Biochemist: The target is a DUF1579 domain-containing protein from an unclassified Sphingomonas: MKPLLGRWEAEAVGPDGASTMQCTREFKPVLNGSYIQLSAVWVIGPNRQYEELALFGKGESGLIFHSYTSDGKRSNGVAASALDVDPHAIAFEADMPAGRARMVYWPAGDGAFFFAVESKTKKGWNRFMQHRYTPLPG

The starting nanobody, numbered sequentially rather than by an antibody scheme, is: QVQLQESGGGLVQAGGSLRLSCAASGYTSLFLFVGWYRQAPGKEREFVAAILYNGNLEYADSVKGRFTISRDNAKNTVYLQMNSLKPEDTAVYYCAAALGDNPGAAYWGQGTQVTVSS

Predicted starting complex, target first:
Amino acid sequence: MKPLLGRWEAEAVGPDGASTMQCTREFKPVLNGSYIQLSAVWVIGPNRQYEELALFGKGESGLIFHSYTSDGKRSNGVAASALDVDPHAIAFEADMPAGRARMVYWPAGDGAFFFAVESKTKKGWNRFMQHRYTPLPG
Amino acid sequence: QVQLQESGGGLVQAGGSLRLSCAASGYTSLFLFVGWYRQAPGKEREFVAAILYNGNLEYADSVKGRFTISRDNAKNTVYLQMNSLKPEDTAVYYCAAALGDNPGAAYWGQGTQVTVSS
């Protein structure tokens, strides 16, 4: 996860096709370096935001994560391979009610990374979203 | 809170049409996806159609060309127009959505029954 450390921003068009939202992600070591914390923020209006806090740490078979969101939802997942996306991809898999999901990070050039969320299908993976995150100073 | 409410199901003869609606509330600008899944008796729930975060439309091969997904942003409602219906389209149809990057915490509607008679 070392390439993801730091603060990052993306600007995305929302599902309505008209709304623009600012997204930020911060990955930092916490708890004496035992975990990597993700803080994610989605600004969806003047006084509205959606927040996620996640911890990534060692599990029995590699990295695992636990995620908590500002709407009171929780999820967890495990590190996975995404070589079909990029040789340098960092990926995680989690269960969802309708099957298996994958969250994938890979280099986008110029110090940026892509982030995508995908679902498992019979033929591979169906991508729901893709954002391009650029570094923030600090 | 996200809430999803389906409507528009019913009984229709083969070759007929139905339009399903999914009225959504809460965090709708954050939907990672919003779409339709269906489950026939004795079968696994399967993907039908979705509007993805960037506005792209996806369809299962079995419905491509017959079903159209669309959205009315003013009403926060997603539609599934189902044409040329076949008996094999008989199922409970579920609206589903997830927020941000948390697909493991998807929201589901209660489902609406679609029955296609021969």

How does it sit?

Structural biologist: Mostly across the target's strands. Binder L30 in CDR1 rests on target M21, W42, I44 and Y50, while binder L32, F33 and L52 gather around target F128. In CDR3, D101 forms a salt bridge with target R25. All structures and binding effects here are computed, with no experimental test. Each trial is compared with the reference, the best design so far.

Biochemist: What does L99M do in CDR3?

Structural biologist: It is expected to hurt. Methionine lies against target Y50 as leucine does, and binder N102 gains a hydrogen bond to target S67. The longer, more flexible side chain may fit less well, though the contacts don't show why.

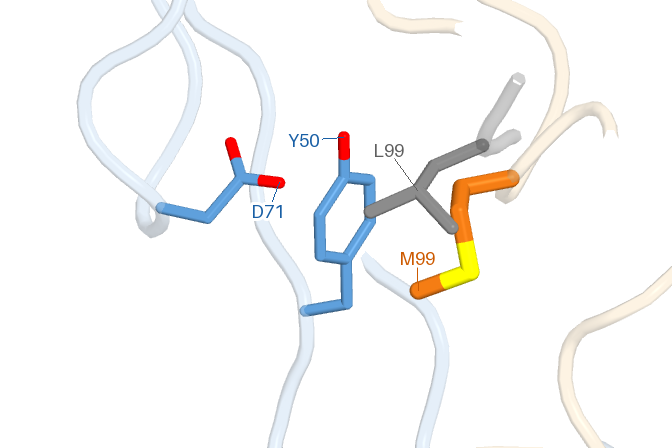
L99M near target Y50 and D71, with the old side chain gray, the new one orange and target residues blue. In every panel, a dashed line is a polar contact in that particular model; the text follows the consensus of the predictions, so the two can differ.

Biochemist: And G104T, in the same loop?

Structural biologist: Predicted binding hardly changes. Glycine only grazes the target, whereas threonine hydrogen-bonds to target S75 and meets A94, D95 and M96. Binder Y27 loses target Y50, perhaps offsetting that gain. Glycine stays.

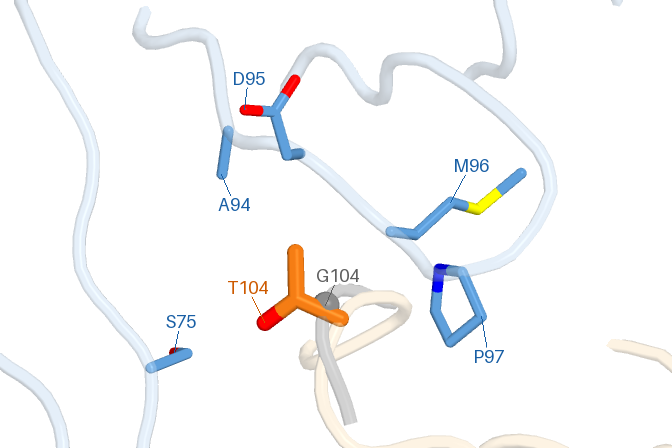
G104T with target S75, A94, D95, M96 and P97.

Biochemist: What about L30K in CDR1?

Structural biologist: That is expected to hurt badly, and no reliable pose emerges. Leucine sits among target M21, W42, I44 and Y50, a largely hydrophobic patch that probably cannot accommodate lysine's charge.

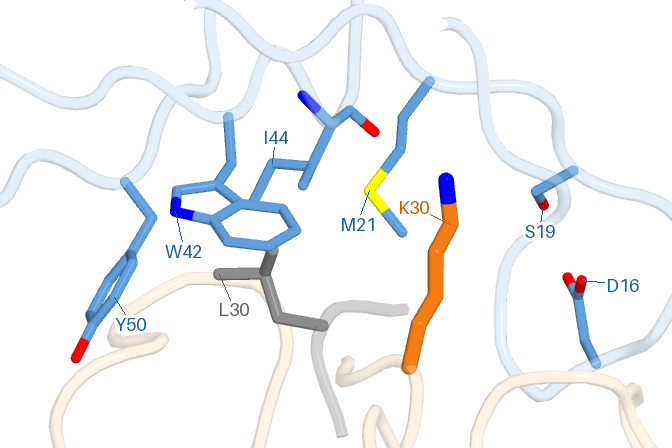
L30K overlaid on the reference pose, near target M21, W42, I44 and Y50.

Biochemist: Back in CDR3, how does L99V fare?

Structural biologist: It is expected to help and enters the reference. Valine keeps the contact with target Y50, and binder N54 gains a backbone hydrogen bond with target F128. Given the methionine result, a compact side chain may let the nanobody seat better.

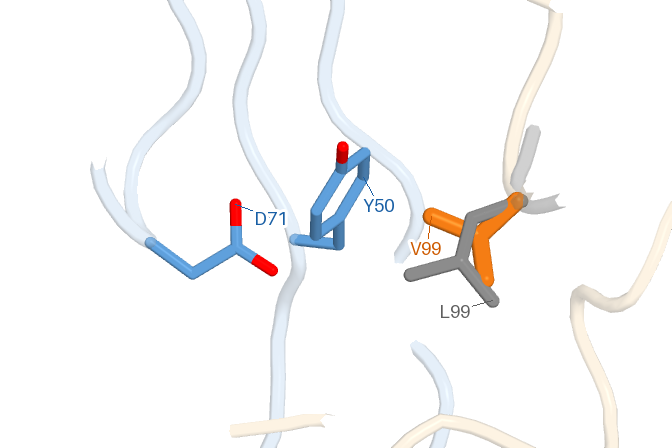
L99V beside target Y50 and D71.

Biochemist: What happens with D101I?

Structural biologist: The substitution is expected to hurt severely, with the binding pose left uncertain. Aspartate lies against target W42 and F115 and pairs with R25. Isosteric considerations aside, isoleucine cannot form that salt bridge, which may matter more than relieving repulsion from nearby target E52.

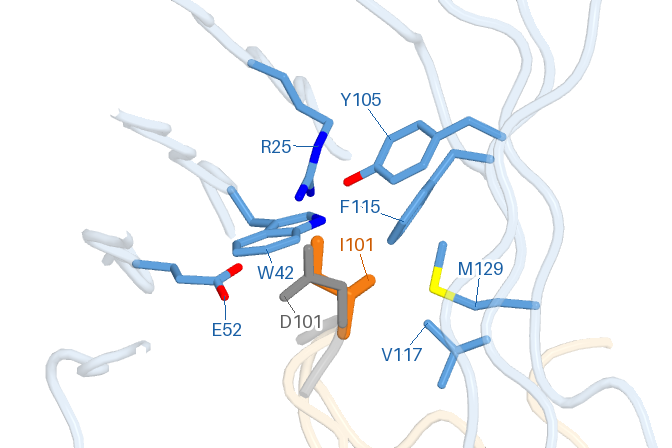
D101I with target R25, W42, E52 and F115.

Biochemist: And D101M?

Structural biologist: Methionine is also expected to hurt, though less. It keeps target W42 and F115 and reaches M129 and H131. That extra packing may partly compensate for the missing salt bridge.

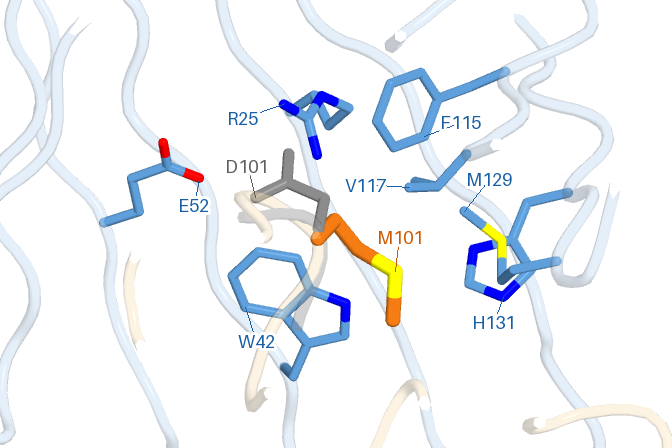
D101M among target R25, W42, F115, M129 and H131.

Biochemist: How about G104R?

Structural biologist: It is expected to hurt greatly, and the complex cannot be modelled with confidence. Glycine skims target R74, S75, D95 and M96, where a long, charged side chain may lack room.

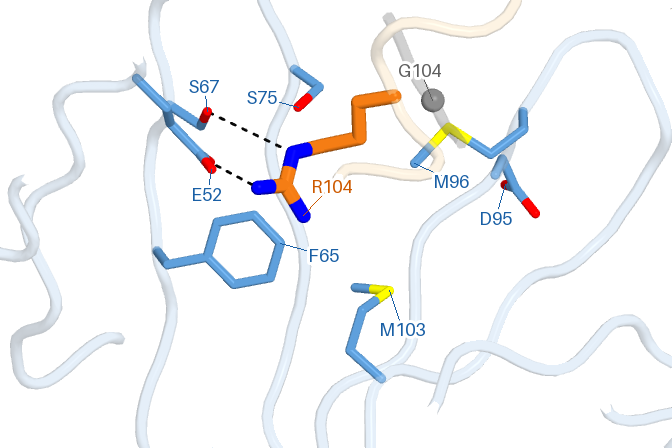
G104R near target S75, D95 and M96.

Biochemist: In CDR2, what does Y53R do?

Structural biologist: It is expected to help substantially, so the reference now carries V99 and R53. Tyrosine hydrogen-bonds to target H131 and the V13 backbone, and touches G14, P15, F128 and M129. Arginine keeps only M129, while binder P103 trades target M103 for M96. These sparser contacts don't explain the gain.

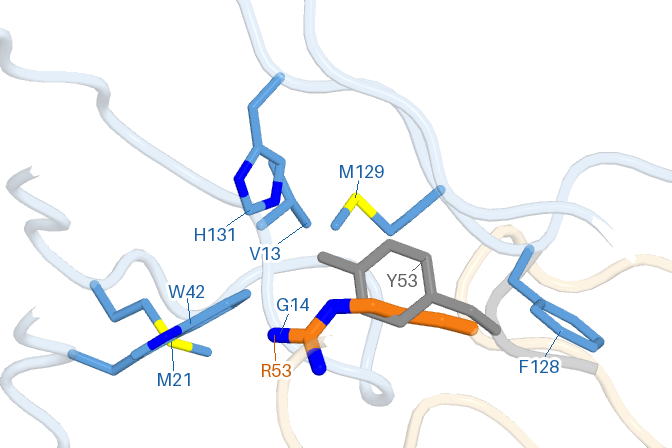
Y53R with target V13, G14, F128, M129 and H131.

Biochemist: What comes of N102S in CDR3?

Structural biologist: The change is expected to hurt a great deal. Asparagine hydrogen-bonds to target S75, while the shorter serine bonds to target E52 instead. Binder D101 also shifts relative to its neighbors, suggesting that asparagine helps position the loop.

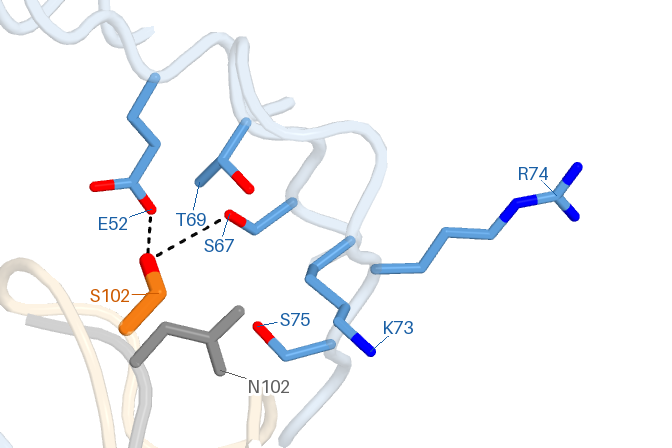
N102S near target E52, S67 and S75.

Biochemist: And G104L?

Structural biologist: Leucine is expected to hurt. Where glycine brushes target D95 and M96, it presses against S75, A94 and D95. Binder N102 loses its hydrogen bond to target S75, so the added bulk may displace a useful interaction.

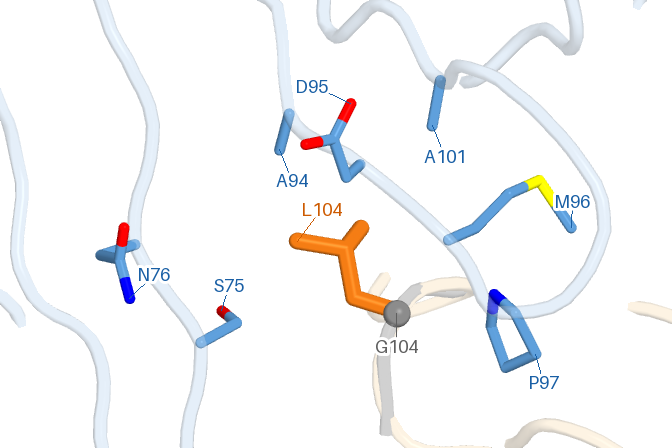
G104L with target S75, A94, D95 and M96.

Biochemist: What about E58N in CDR2?

Structural biologist: It is expected to make little difference, and the reference stands. Both side chains hydrogen-bond to target N126, so the negative charge seems dispensable.

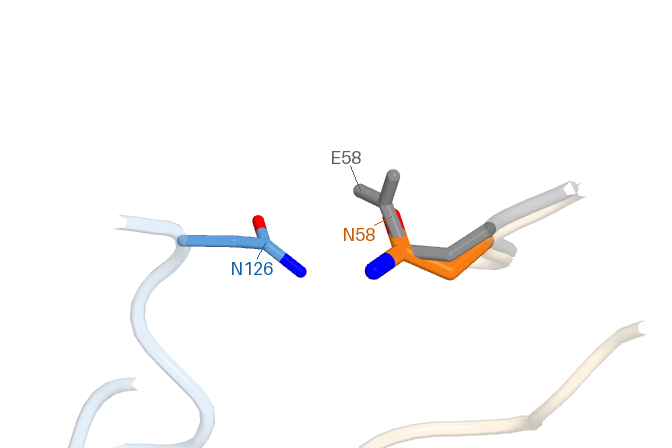
E58N beside target N126.

Biochemist: How does D101T compare?

Structural biologist: It is expected to hurt sharply. Threonine still touches target W42 and F115 and hydrogen-bonds to R25 and E52, but the salt bridge is gone, and binder L32, Y37 and R53 each lose a contact. A neutral polar group appears a poor replacement for the charge.

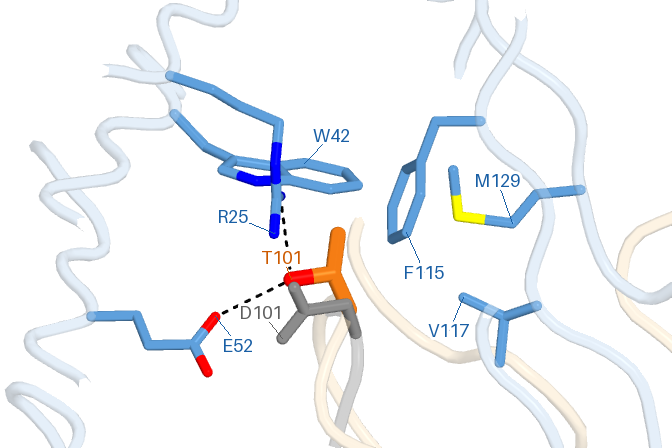
D101T with target R25, W42, E52 and F115.

Biochemist: What if L52M, E58D and V99P come together?

Structural biologist: The combination is expected to hurt heavily and yields no dependable pose. The original residues touch target F128, N126 and Y50, respectively. Proline might distort CDR3, but no substitution can be singled out.

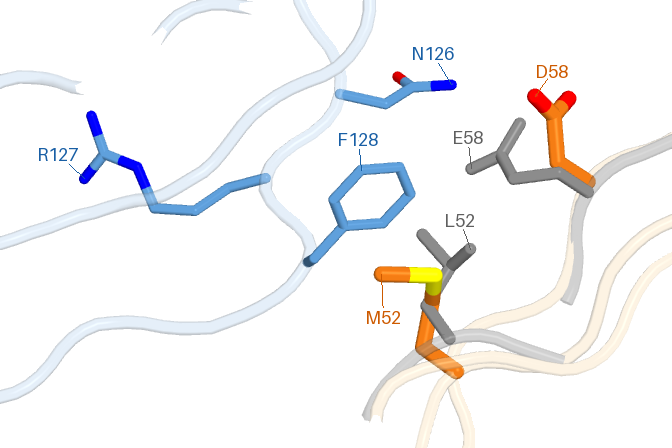
L52M and E58D overlaid on the reference pose, near target N126, R127 and F128.

Biochemist: And S29M, L30I and R53Y?

Structural biologist: These are expected to hurt markedly, again without a trustworthy pose. In the reference, binder S29 grazes target P15 and M21, L30 occupies the hydrophobic patch, and R53 meets target M129. Restoring tyrosine undoes an earlier gain, but the CDR1 changes may also contribute.

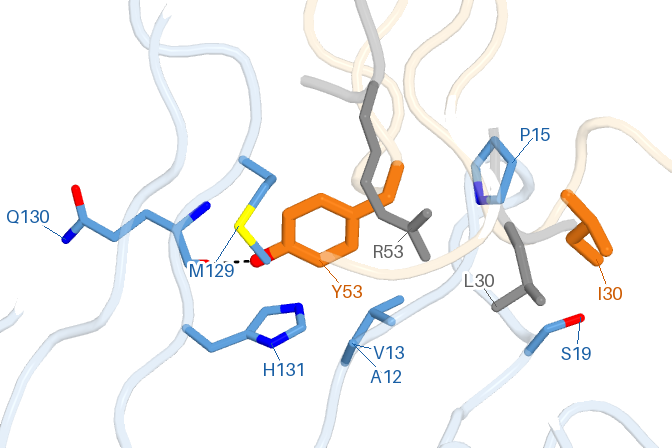
R53Y and L30I, with target V13, P15, M129 and H131.

Biochemist: What does R53L do alone?

Structural biologist: It is expected to hurt. Leucine contacts target G14 and P15 instead of M129, and binder R71 loses its packing against P15. Both leucine and tyrosine lean toward that target loop, so arginine's flexible reach may suit the site better.

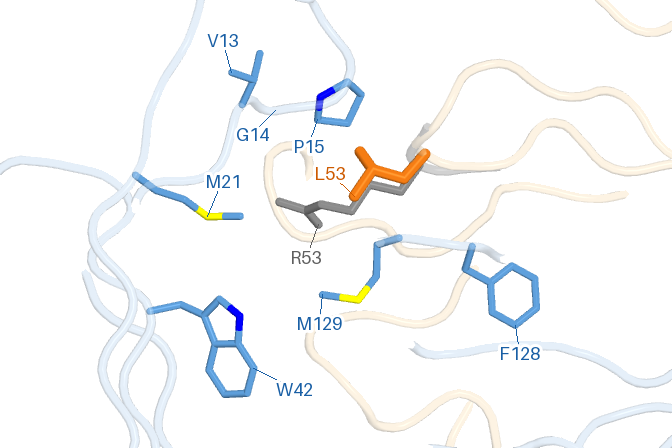
R53L near target G14, P15 and M129.

Biochemist: How about G104Y?

Structural biologist: Tyrosine is expected to hurt considerably. Unlike glycine, it packs extensively, against target F65, S75, A94, M96 and A101, and binder K64 now approaches the like-charged target K123. Accommodating the ring may shift the whole nanobody unfavorably.

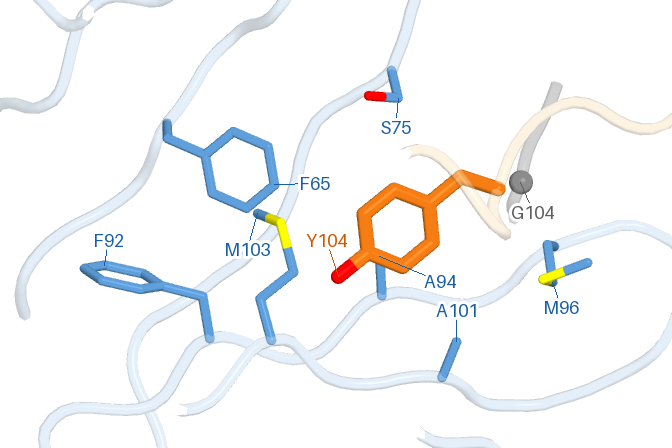
G104Y among target F65, S75, A94, M96 and A101.

Biochemist: What about F33Y, L52P and E58N together?

Structural biologist: They are expected to help, and all three join the reference. Tyrosine keeps phenylalanine's contacts with target M96 and F128, and proline keeps leucine's with F128. N58 only skims target N126, to which binder N56 gains a backbone hydrogen bond, while binder N54 loses one to target R127. Proline may favorably shape CDR2, but the credit cannot be assigned; E58N alone is about neutral.

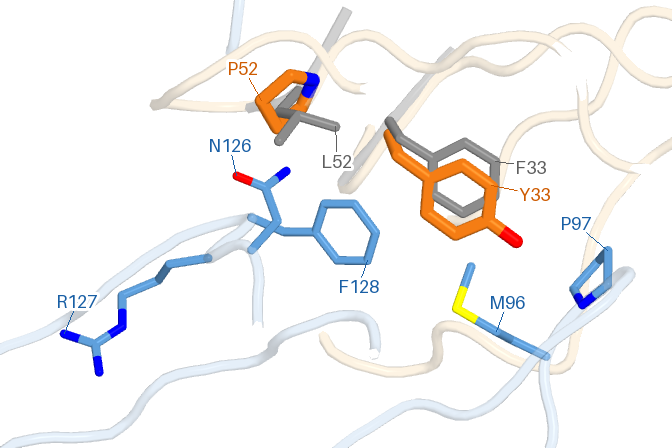
F33Y and L52P with target M96, N126 and F128.

Biochemist: And R53L, N58L and G100W?

Structural biologist: That set is expected to hurt severely, leaving the pose unresolved. In the reference, R53 touches target P15 and M129, N58 grazes target N126, and G100 lies just beside target W42 and Y50. Tryptophan could crowd that spot, but R53L is already unfavorable alone, so the cause remains unclear.

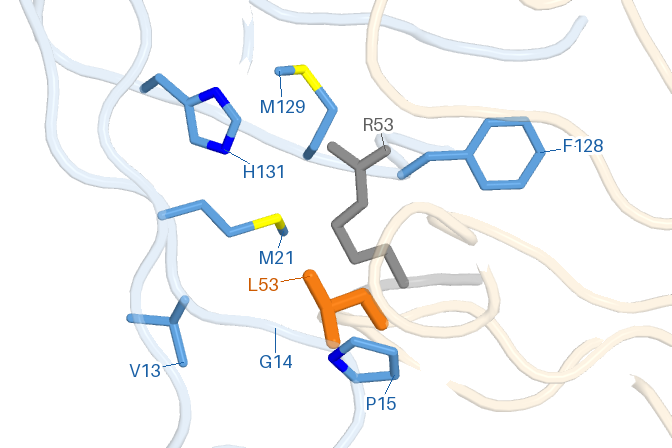
R53L with target G14, P15, F128 and M129.

Biochemist: Which design comes out best overall?

Structural biologist: The one carrying F33Y, L52P, Y53R, E58N and L99V. Its modelled interface is confident, and it is expected to bind far better than the start: QVQLQESGGGLVQAGGSLRLSCAASGYTSLFLYVGWYRQAPGKEREFVAAIPRNGNLNYADSVKGRFTISRDNAKNTVYLQMNSLKPEDTAVYYCAAAVGDNPGAAYWGQGTQVTVSS

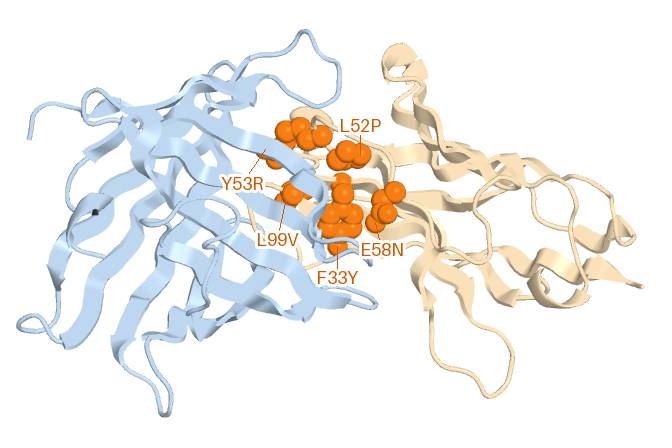
The final complex, with the target pale blue, the binder pale orange and side chains differing from the start as orange spheres.

Biochemist: So what does this target want from a binder?

Structural biologist: The predictions favor leucine at binder position 30 for the hydrophobic patch around target W42, compact valine at 99 against target Y50, and arginine at 53 beside target M129. In CDR3, they favor aspartate at 101 to pair with target R25 and asparagine at 102 to reach target S75. Around target F128, they favor packing from binder L32, Y33 and P52, though the last two are supported only jointly with N58.

They disfavor lysine at 30, losing the charge at 101, shortening 102 to serine, and bulk at 104, where glycine or threonine suffices. Extra contacts alone do not reliably improve predicted binding.